The binder covered a mixed surface of helices and loops, where small nonpolar side chains and exposed aromatic rings lay among several arginines. That surface belonged to a pyrroline-5-carboxylate reductase catalytic N-terminal domain-containing protein.

Target sequence: MNITVIGRGHVGSGLSRRWQQAGHRVTALGREGGDASDAEVVVVAVPGDVIAAALRKVTGLAGQVTVDATNIYGTRDETYPSLSHQIKAVIGGPTAKSFSTVFAAAYEETDAQRITPSNLFAAEPGAKEVTERLIRDAGFDPLYVGDLDPGARLLENSSALTRALAAQIGPFFYRYGRPGEL

The starting design, a 71-residue minibinder, met it with its second and third helices.

Starting sequence: SSELVERLLERFEEAKEKMLEAMEEGDGEENEEAYDAFVDVLYDIFDEMEGQLTYAERDYMFEQMEEILNQ

Predicted structure:
């Protein structure tokens, strides 16, 4: 797929490498912005606090399937139910949220794990299959938590737990297993 | 380090203050420009956090930045 990644931090650059290795055509945009007219999928990988500013610098955002890979580090614009809804208000396409419970520092280690790590996602129906493919191509097992509303906010609310654990043990993988399968 | 964390938090607070001062008499366009200038500082702070801070230090930074924003 033609993927435009908005953001060149550790998340954006890390996902770009993983998707390029999987055979996708990836265009990564920095804070200077650029054109997304050729994108089949737009991935937003900037800090949550800068979403509005980052999207204003990108032309050609016109209803593409969108994956929100942002994390909140400060406050959010509470006029939206979630950061994903804020992104959707600008881009207008089917929207998902993913990659908020995984660490960019560990992306290159997924293939070496005994069990494929989990990656939770929320998605509107029109974004679900694309997002599952991108999660698998990044080396994770997708776990669907429901539609964007309320799923995107649920994933945001889990960030405090993820940060608290990483403060104790460093970057880690979640792996959700059914009883009897671990 | 605690020195780097203190320095980054000081930069963050100063940048927030500059933005708010610029907005006191601004219109919608001037307010957007003031916010964009603050965003440039945010990008630099986030790059330093990801490049130089431990996960414990990042968690502390997040808590302190949230506190500053809620003042």

All structures and binding effects here came from computation, not measurement. Each variant was made from the baseline, the best design up to that point, and compared with it. Edited residues always belonged to the binder.

## Variant 1: Asp44 and Phe62

The first edits were Asp44 to Gln and Phe62 to Trp. On helix 2, Asp44 had formed a salt bridge with target Arg31; on helix 3, Phe62 had rested against target Tyr73 and Arg163. Predicted affinity decreased, and no reliable binding pose emerged. Either the lost charge or the larger ring could have been responsible.

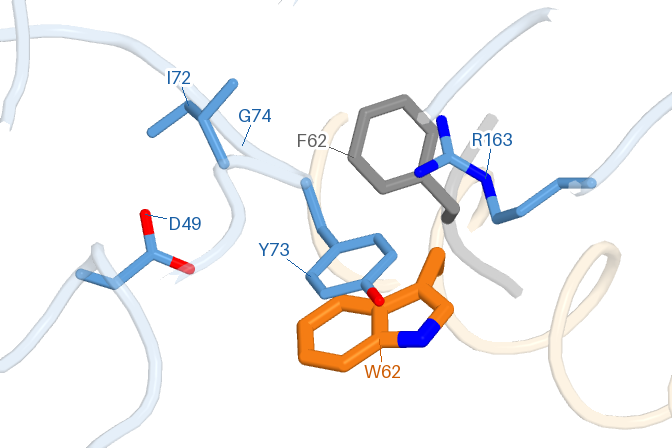
Phe62 (gray) to Trp (orange), with target residues including Tyr73 and Arg163 in blue. These views use one predicted model apiece and draw its polar contacts as dashes; the text follows the consensus of the predictions, so the two can differ.

## Variant 2: Asp36 and Phe46

Asp36 to Gln neutralized a salt-bridge partner of target Arg56, while Phe46 to Arg replaced a helix 2 ring lying against target Pro47 and Tyr73. The pair underperformed in silico, and its placement was uncertain. Both edits made the binder more positive, plausibly a poor match for an arginine-rich surface.

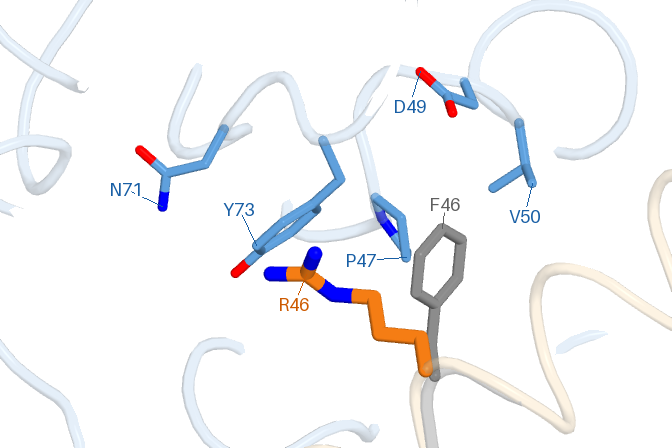
Phe46 to Arg, overlaid on the baseline pose, near target Pro47 and Tyr73.

## Variant 3: Leu42 and Glu66

Leu42 to Val shortened a helix 2 contact with target Val50, and Glu66 to Ala trimmed a helix 3 residue that grazed target Gly74. Predicted affinity increased, and both edits entered the baseline.

Val42 touched target Pro47 as well as Val50, and Ala66 settled against Gly74. Binder Tyr43 also reached Pro47, although binder Glu32 lost its contact with target Arg56. Smaller side chains may have let the helices sit closer, but neither edit was tested alone.

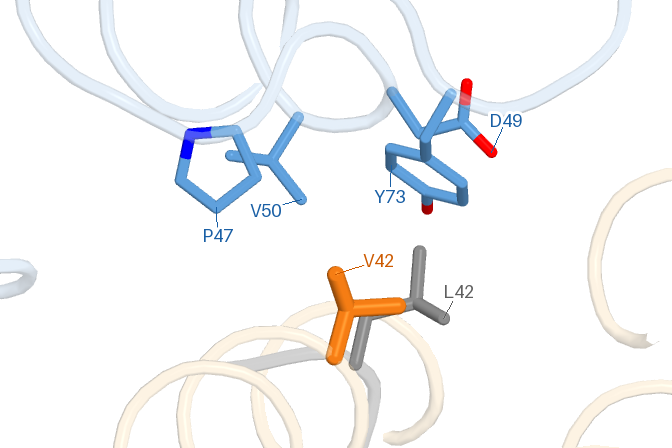
Leu42 to Val beside target Pro47 and Val50.

## Variant 4: Glu50 and Phe62

Glu50 to Arg reversed the charge of a helix 2 residue hydrogen-bonded to target His10. Phe62 to Tyr added a hydroxyl beside target Tyr73 and Arg163. This variant was expected to be a much weaker binder and had no dependable pose. Arginine's side chain cannot accept hydrogen bonds as glutamate's does, which may have contributed.

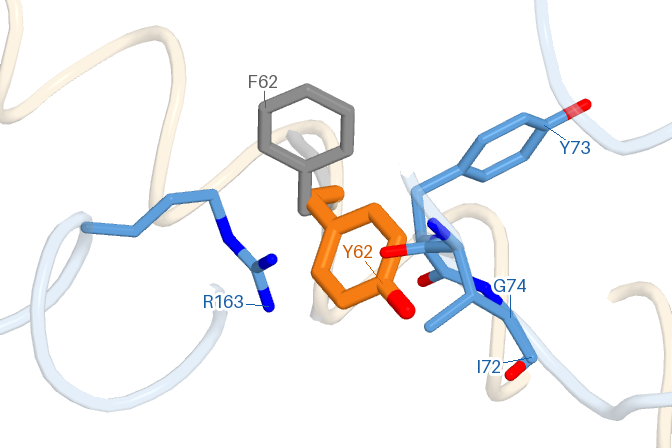
Phe62 to Tyr, overlaid on the baseline pose, near target Tyr73 and Arg163.

## Variant 5: Asp47 and Phe62

Asp47 to Gly removed a helix 2 side chain that only brushed target Arg31, and Phe62 to Leu removed the ring against target Tyr73 and Arg163. The result was far inferior by the score, with no trustworthy complex. Glycine may have loosened the helix, or leucine may have fitted less well than a flat ring.

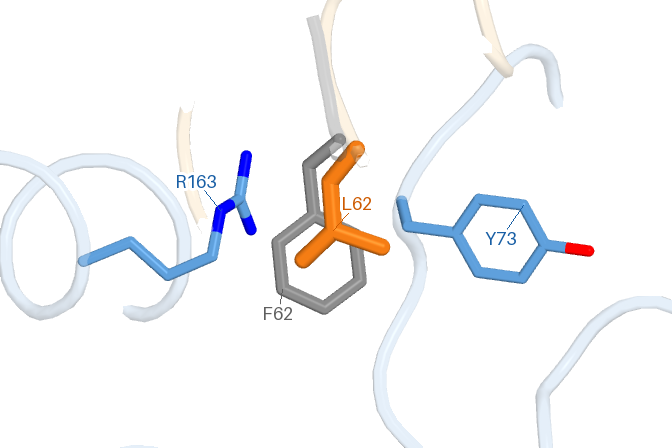
Phe62 to Leu, superimposed on the baseline, with target Tyr73 and Arg163.

## Variant 6: Glu32 and Tyr55

Glu32 to Arg came with Tyr55 to Ile. Glu32, on helix 2, had no consistent partner in this baseline, whereas Tyr55, on helix 3, lay against target Phe103, Ala166 and Pro171. Predicted affinity decreased sharply, leaving the pose unresolved. Isoleucine perhaps could not span that patch, though the charge reversal might also have mattered.

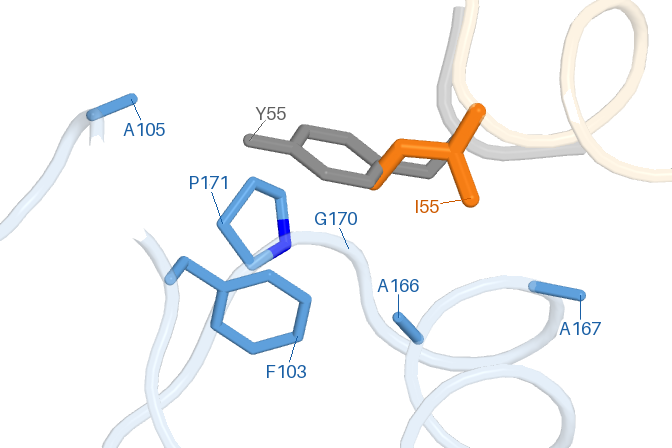
Tyr55 to Ile among target Phe103, Ala166 and Pro171.

## Variant 7: Tyr43

Tyr43 to Phe deleted the hydroxyl from a helix 2 ring touching target Arg31, Pro47 and Val50. It underperformed badly in silico and could not be placed reliably. The hydroxyl apparently mattered, although the baseline contacts showed no hydrogen bond to explain why.

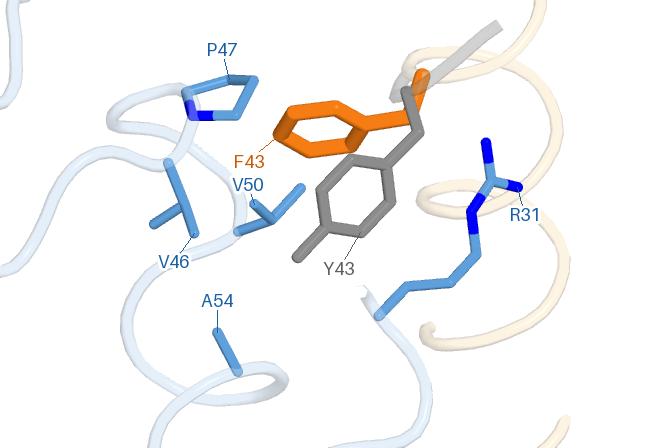
Tyr43 to Phe, overlaid on the baseline pose, near target Arg31, Pro47 and Val50.

## Variant 8: Asp47

Asp47 to Ile put a branched, nonpolar residue where the acid had skimmed target Arg31. A much weaker binder was expected, and no clear pose emerged. So slight a contact explained little, but both this and the earlier glycine removed a negative charge that may have helped at a distance.

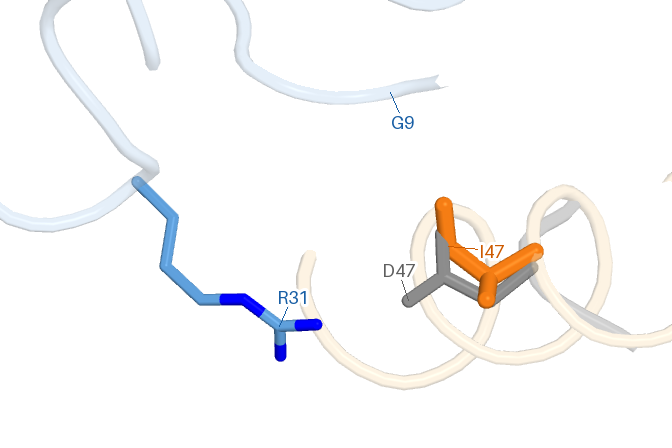
Asp47 to Ile, superimposed on the baseline, with target Gly9 and Arg31.

## Variant 9: Asp59

Asp59 to Glu lengthened a helix 3 acid that leaned on target Ala167. Predicted affinity decreased steeply, and the binder's position became uncertain. With charge unchanged, the side chain's reach or shape was the likely cause.

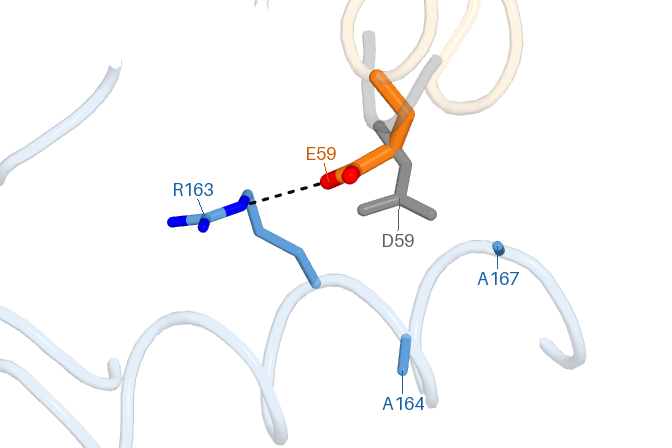
Asp59 to Glu near target Arg163, Ala164 and Ala167.

## Variant 10: Tyr55 and Phe62

Tyr55 to Asn and Phe62 to Met replaced two rings, the first against target Phe103, Ala166 and Pro171, the second against Tyr73 and Arg163. By the score this was far inferior, and it lacked a convincing pose. Helix 3 had probably lost much of its packing surface.

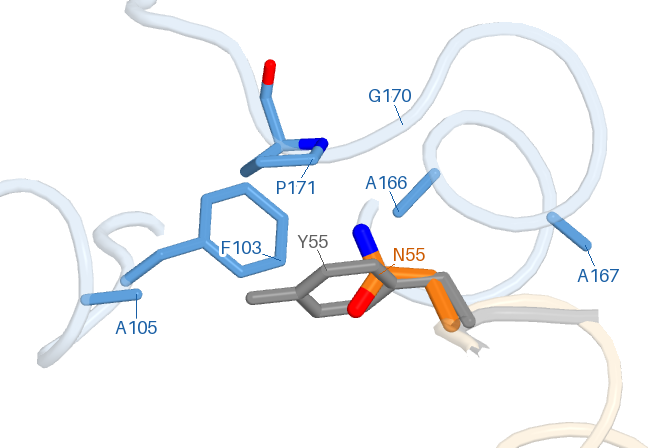
Tyr55 to Asn, overlaid on the baseline pose, near target Phe103, Ala166 and Pro171.

## Variant 11: Val42 and Tyr55

Val42 to Met lengthened the residue on target Pro47 and Val50, while Tyr55 to Leu changed the one on Phe103, Ala166 and Pro171. The variant underperformed heavily in silico, without a settled pose. Crowding at position 42, loss of the ring at 55, or both could explain it.

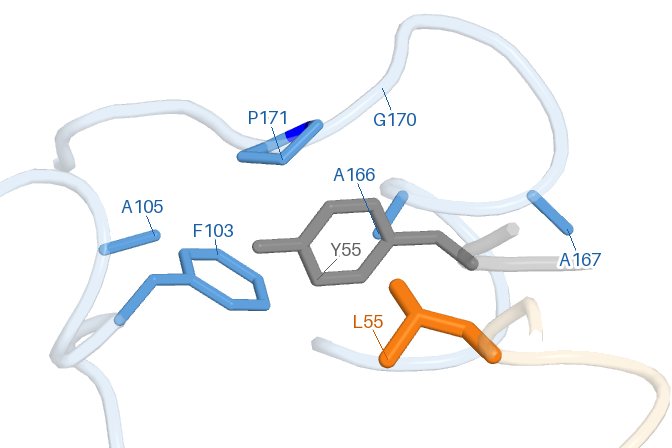
Tyr55 to Leu beside target Phe103, Ala166 and Pro171.

## Variant 12: Val39

Val39 to Ala shrank a helix 2 residue touching target Val50 and Ala53. Predicted affinity increased greatly, making this the new baseline.

Ala39 kept only the Val50 contact, but its neighbors gained. Binder Glu32 returned to target Arg56, binder Tyr35 reached target Ala52, and binder Asp40 made a backbone hydrogen bond with target Arg31. Valine had probably propped the helix away from the surface.

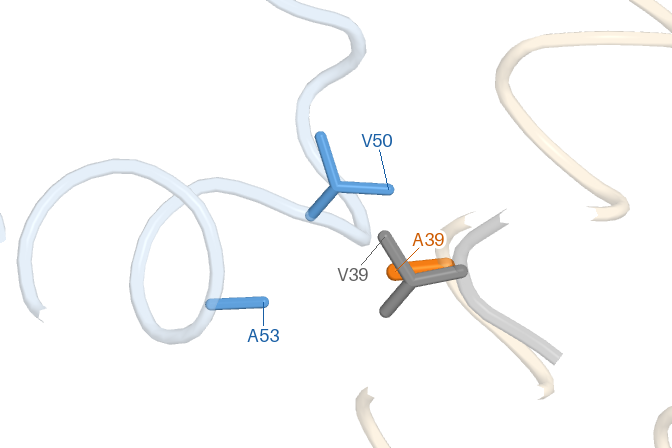
Val39 to Ala facing target Val50 and Ala53.

## Variant 13: Asp44

Asp44 to Glu extended an acid salt-bridged to target Arg31. The variant was inferior by the score. Glu44 made only glancing contact with Arg31, and binder Asp59 lost a salt bridge to target Arg163. The pairing with Arg31 seemed to depend on geometry as well as charge.

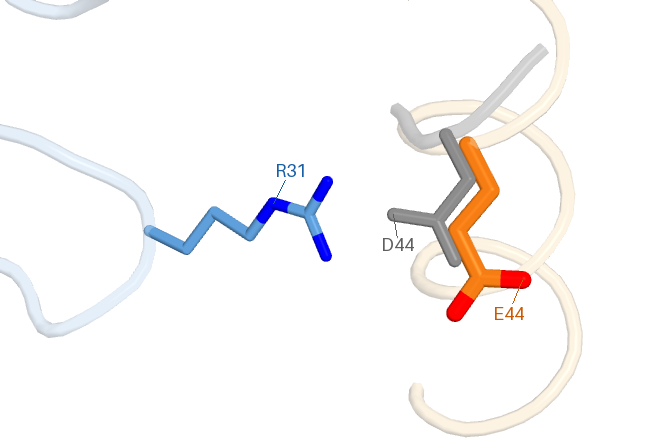
Asp44 to Glu beside target Arg31.

## Variant 14: Glu50

Glu50 to Tyr replaced the acid that lay against target His10 and hydrogen-bonded to its backbone. Predicted affinity decreased markedly, with no reliable pose. Like arginine earlier, tyrosine probably could not reproduce the carboxylate's hold on this loop.

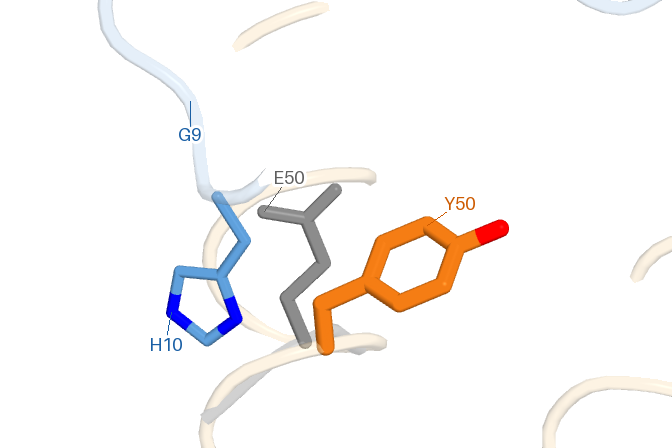
Glu50 to Tyr, superimposed on the baseline, with target Gly9 and His10.

## Variant 15: Gly51 and Leu69

Gly51 to Asn changed a helix 2 position with no regular target contact. Leu69 to Lys changed a helix 3 residue that lightly touched target Asp49, Tyr73 and Gly74. The pair outperformed the baseline in silico and was carried forward.

Asn51 hydrogen-bonded to target His10. Lys69 formed a salt bridge with target Asp49, lay along Tyr73 and hydrogen-bonded to that tyrosine's backbone. Binder Asn70 gained a hydrogen bond to target Thr75, while binder Asp47 lost a salt bridge it had by then formed with target Arg31. The new polar contacts likely outweighed that loss, though the credit could not be divided between the edits.

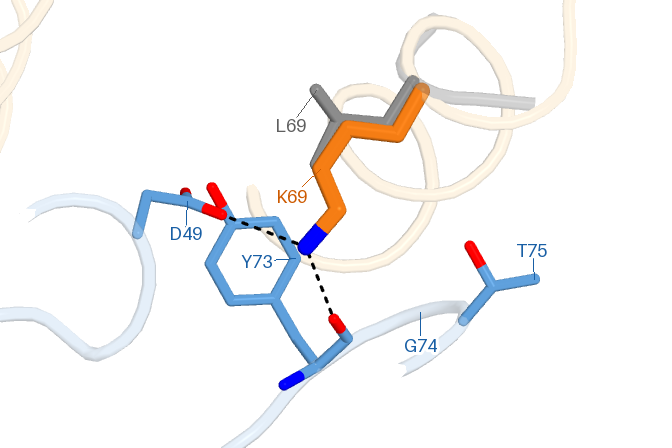
Leu69 to Lys among target Asp49, Tyr73, Gly74 and Thr75.

## Variant 16: Glu32 and Asn70

Glu32 to Tyr and Asn70 to Tyr replaced a salt-bridge partner of target Arg56 and a hydrogen-bond partner of target Thr75, respectively. This was expected to be a far weaker binder, and its pose was doubtful. The bulky rings may have disrupted either polar contact.

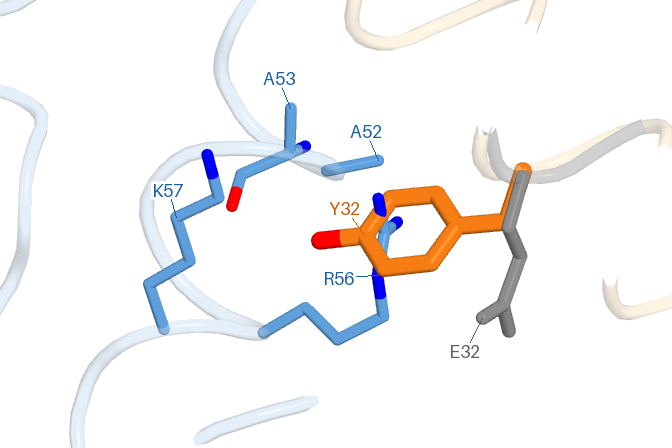
Glu32 to Tyr, overlaid on the baseline pose, near target Arg56 and Lys57.

## Variant 17: Ala56 and Asp59

Ala56 to Pro accompanied Asp59 to His on helix 3. Both old residues touched target Ala167, and Asp59 also met Arg163. Predicted affinity was essentially unchanged, so the baseline stayed. Pro56 kept its contact, while His59 lay against target Ala164 and Ala167, perhaps trading one contact for an equivalent one.

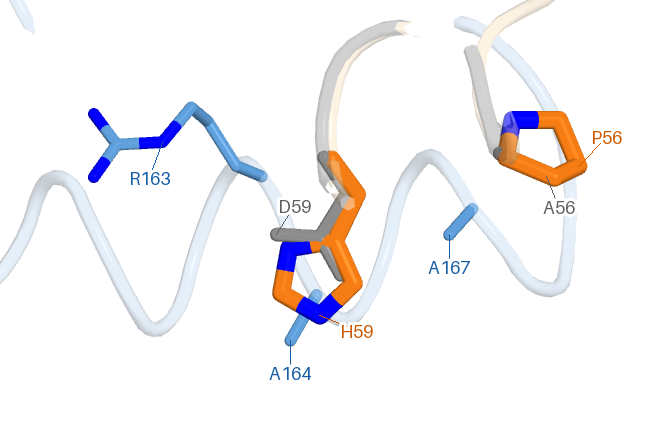
Ala56 to Pro and Asp59 to His near target Arg163, Ala164 and Ala167.

## Variant 18: Glu32 and Asp59

Glu32 to Asp shortened an acid paired with target Arg56, and Asp59 to His again changed the residue on target Arg163 and Ala167. The variant was about level by the score and was not kept. Asp32 still touched Arg56, with a backbone hydrogen bond replacing the salt bridge, and His59 met target Ala164 and Ala167. Position 59 apparently did not require a negative charge.

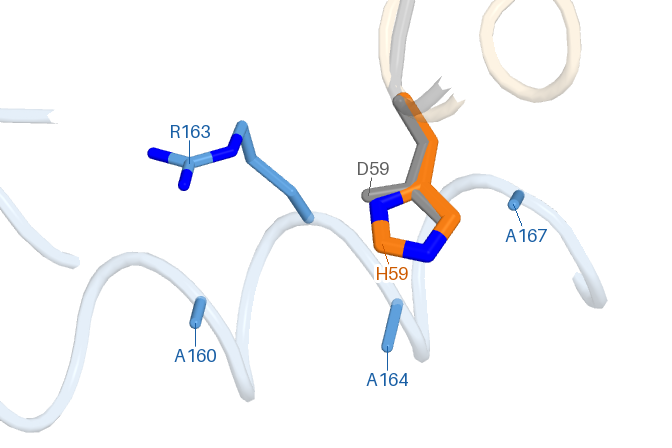
Asp59 to His with target Ala160, Arg163, Ala164 and Ala167.

## What the target wanted

The best design was variant 15, far superior to the start by the score. It carried Val39 to Ala, Leu42 to Val, Gly51 to Asn, Glu66 to Ala and Leu69 to Lys.

Final sequence: SSELVERLLERFEEAKEKMLEAMEEGDGEENEEAYDAFADVVYDIFDEMENQLTYAERDYMFEQMAEIKNQ

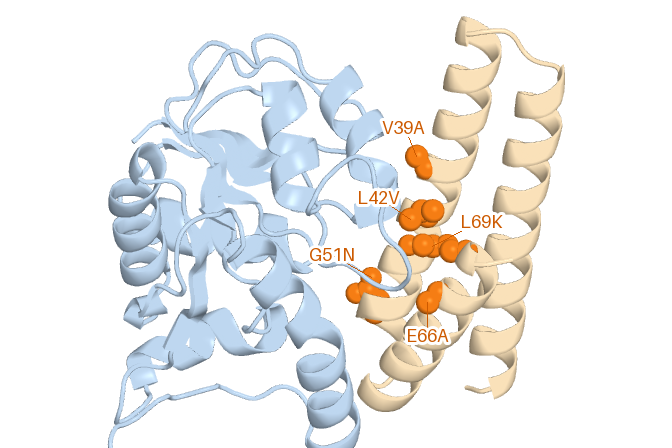
The final complex, with the target pale blue, the binder pale orange and side chains changed from the start as orange spheres.

The predictions favored small side chains at binder positions 39, 42 and 66, facing target Val50, Pro47 and Gly74, with the clearest evidence for Ala39. They also favored keeping the binder's rings at Tyr43, Phe46, Tyr55 and Phe62, although only Tyr43 was tested alone.

Around that core, the preferred design matched polar partners: acids at 32 and 36 for target Arg56, aspartates at 40 and 44 for target Arg31, Glu50 and Asn51 for target His10, Lys69 for target Asp49, and Asn70 for target Thr75. Histidine was tolerated at 59. The edits to avoid, by these predictions, were removing the interface rings or Tyr43's hydroxyl, lengthening Asp44 or Asp59 to glutamate, and exchanging helix 2's interface acids for positive or bulky nonpolar residues.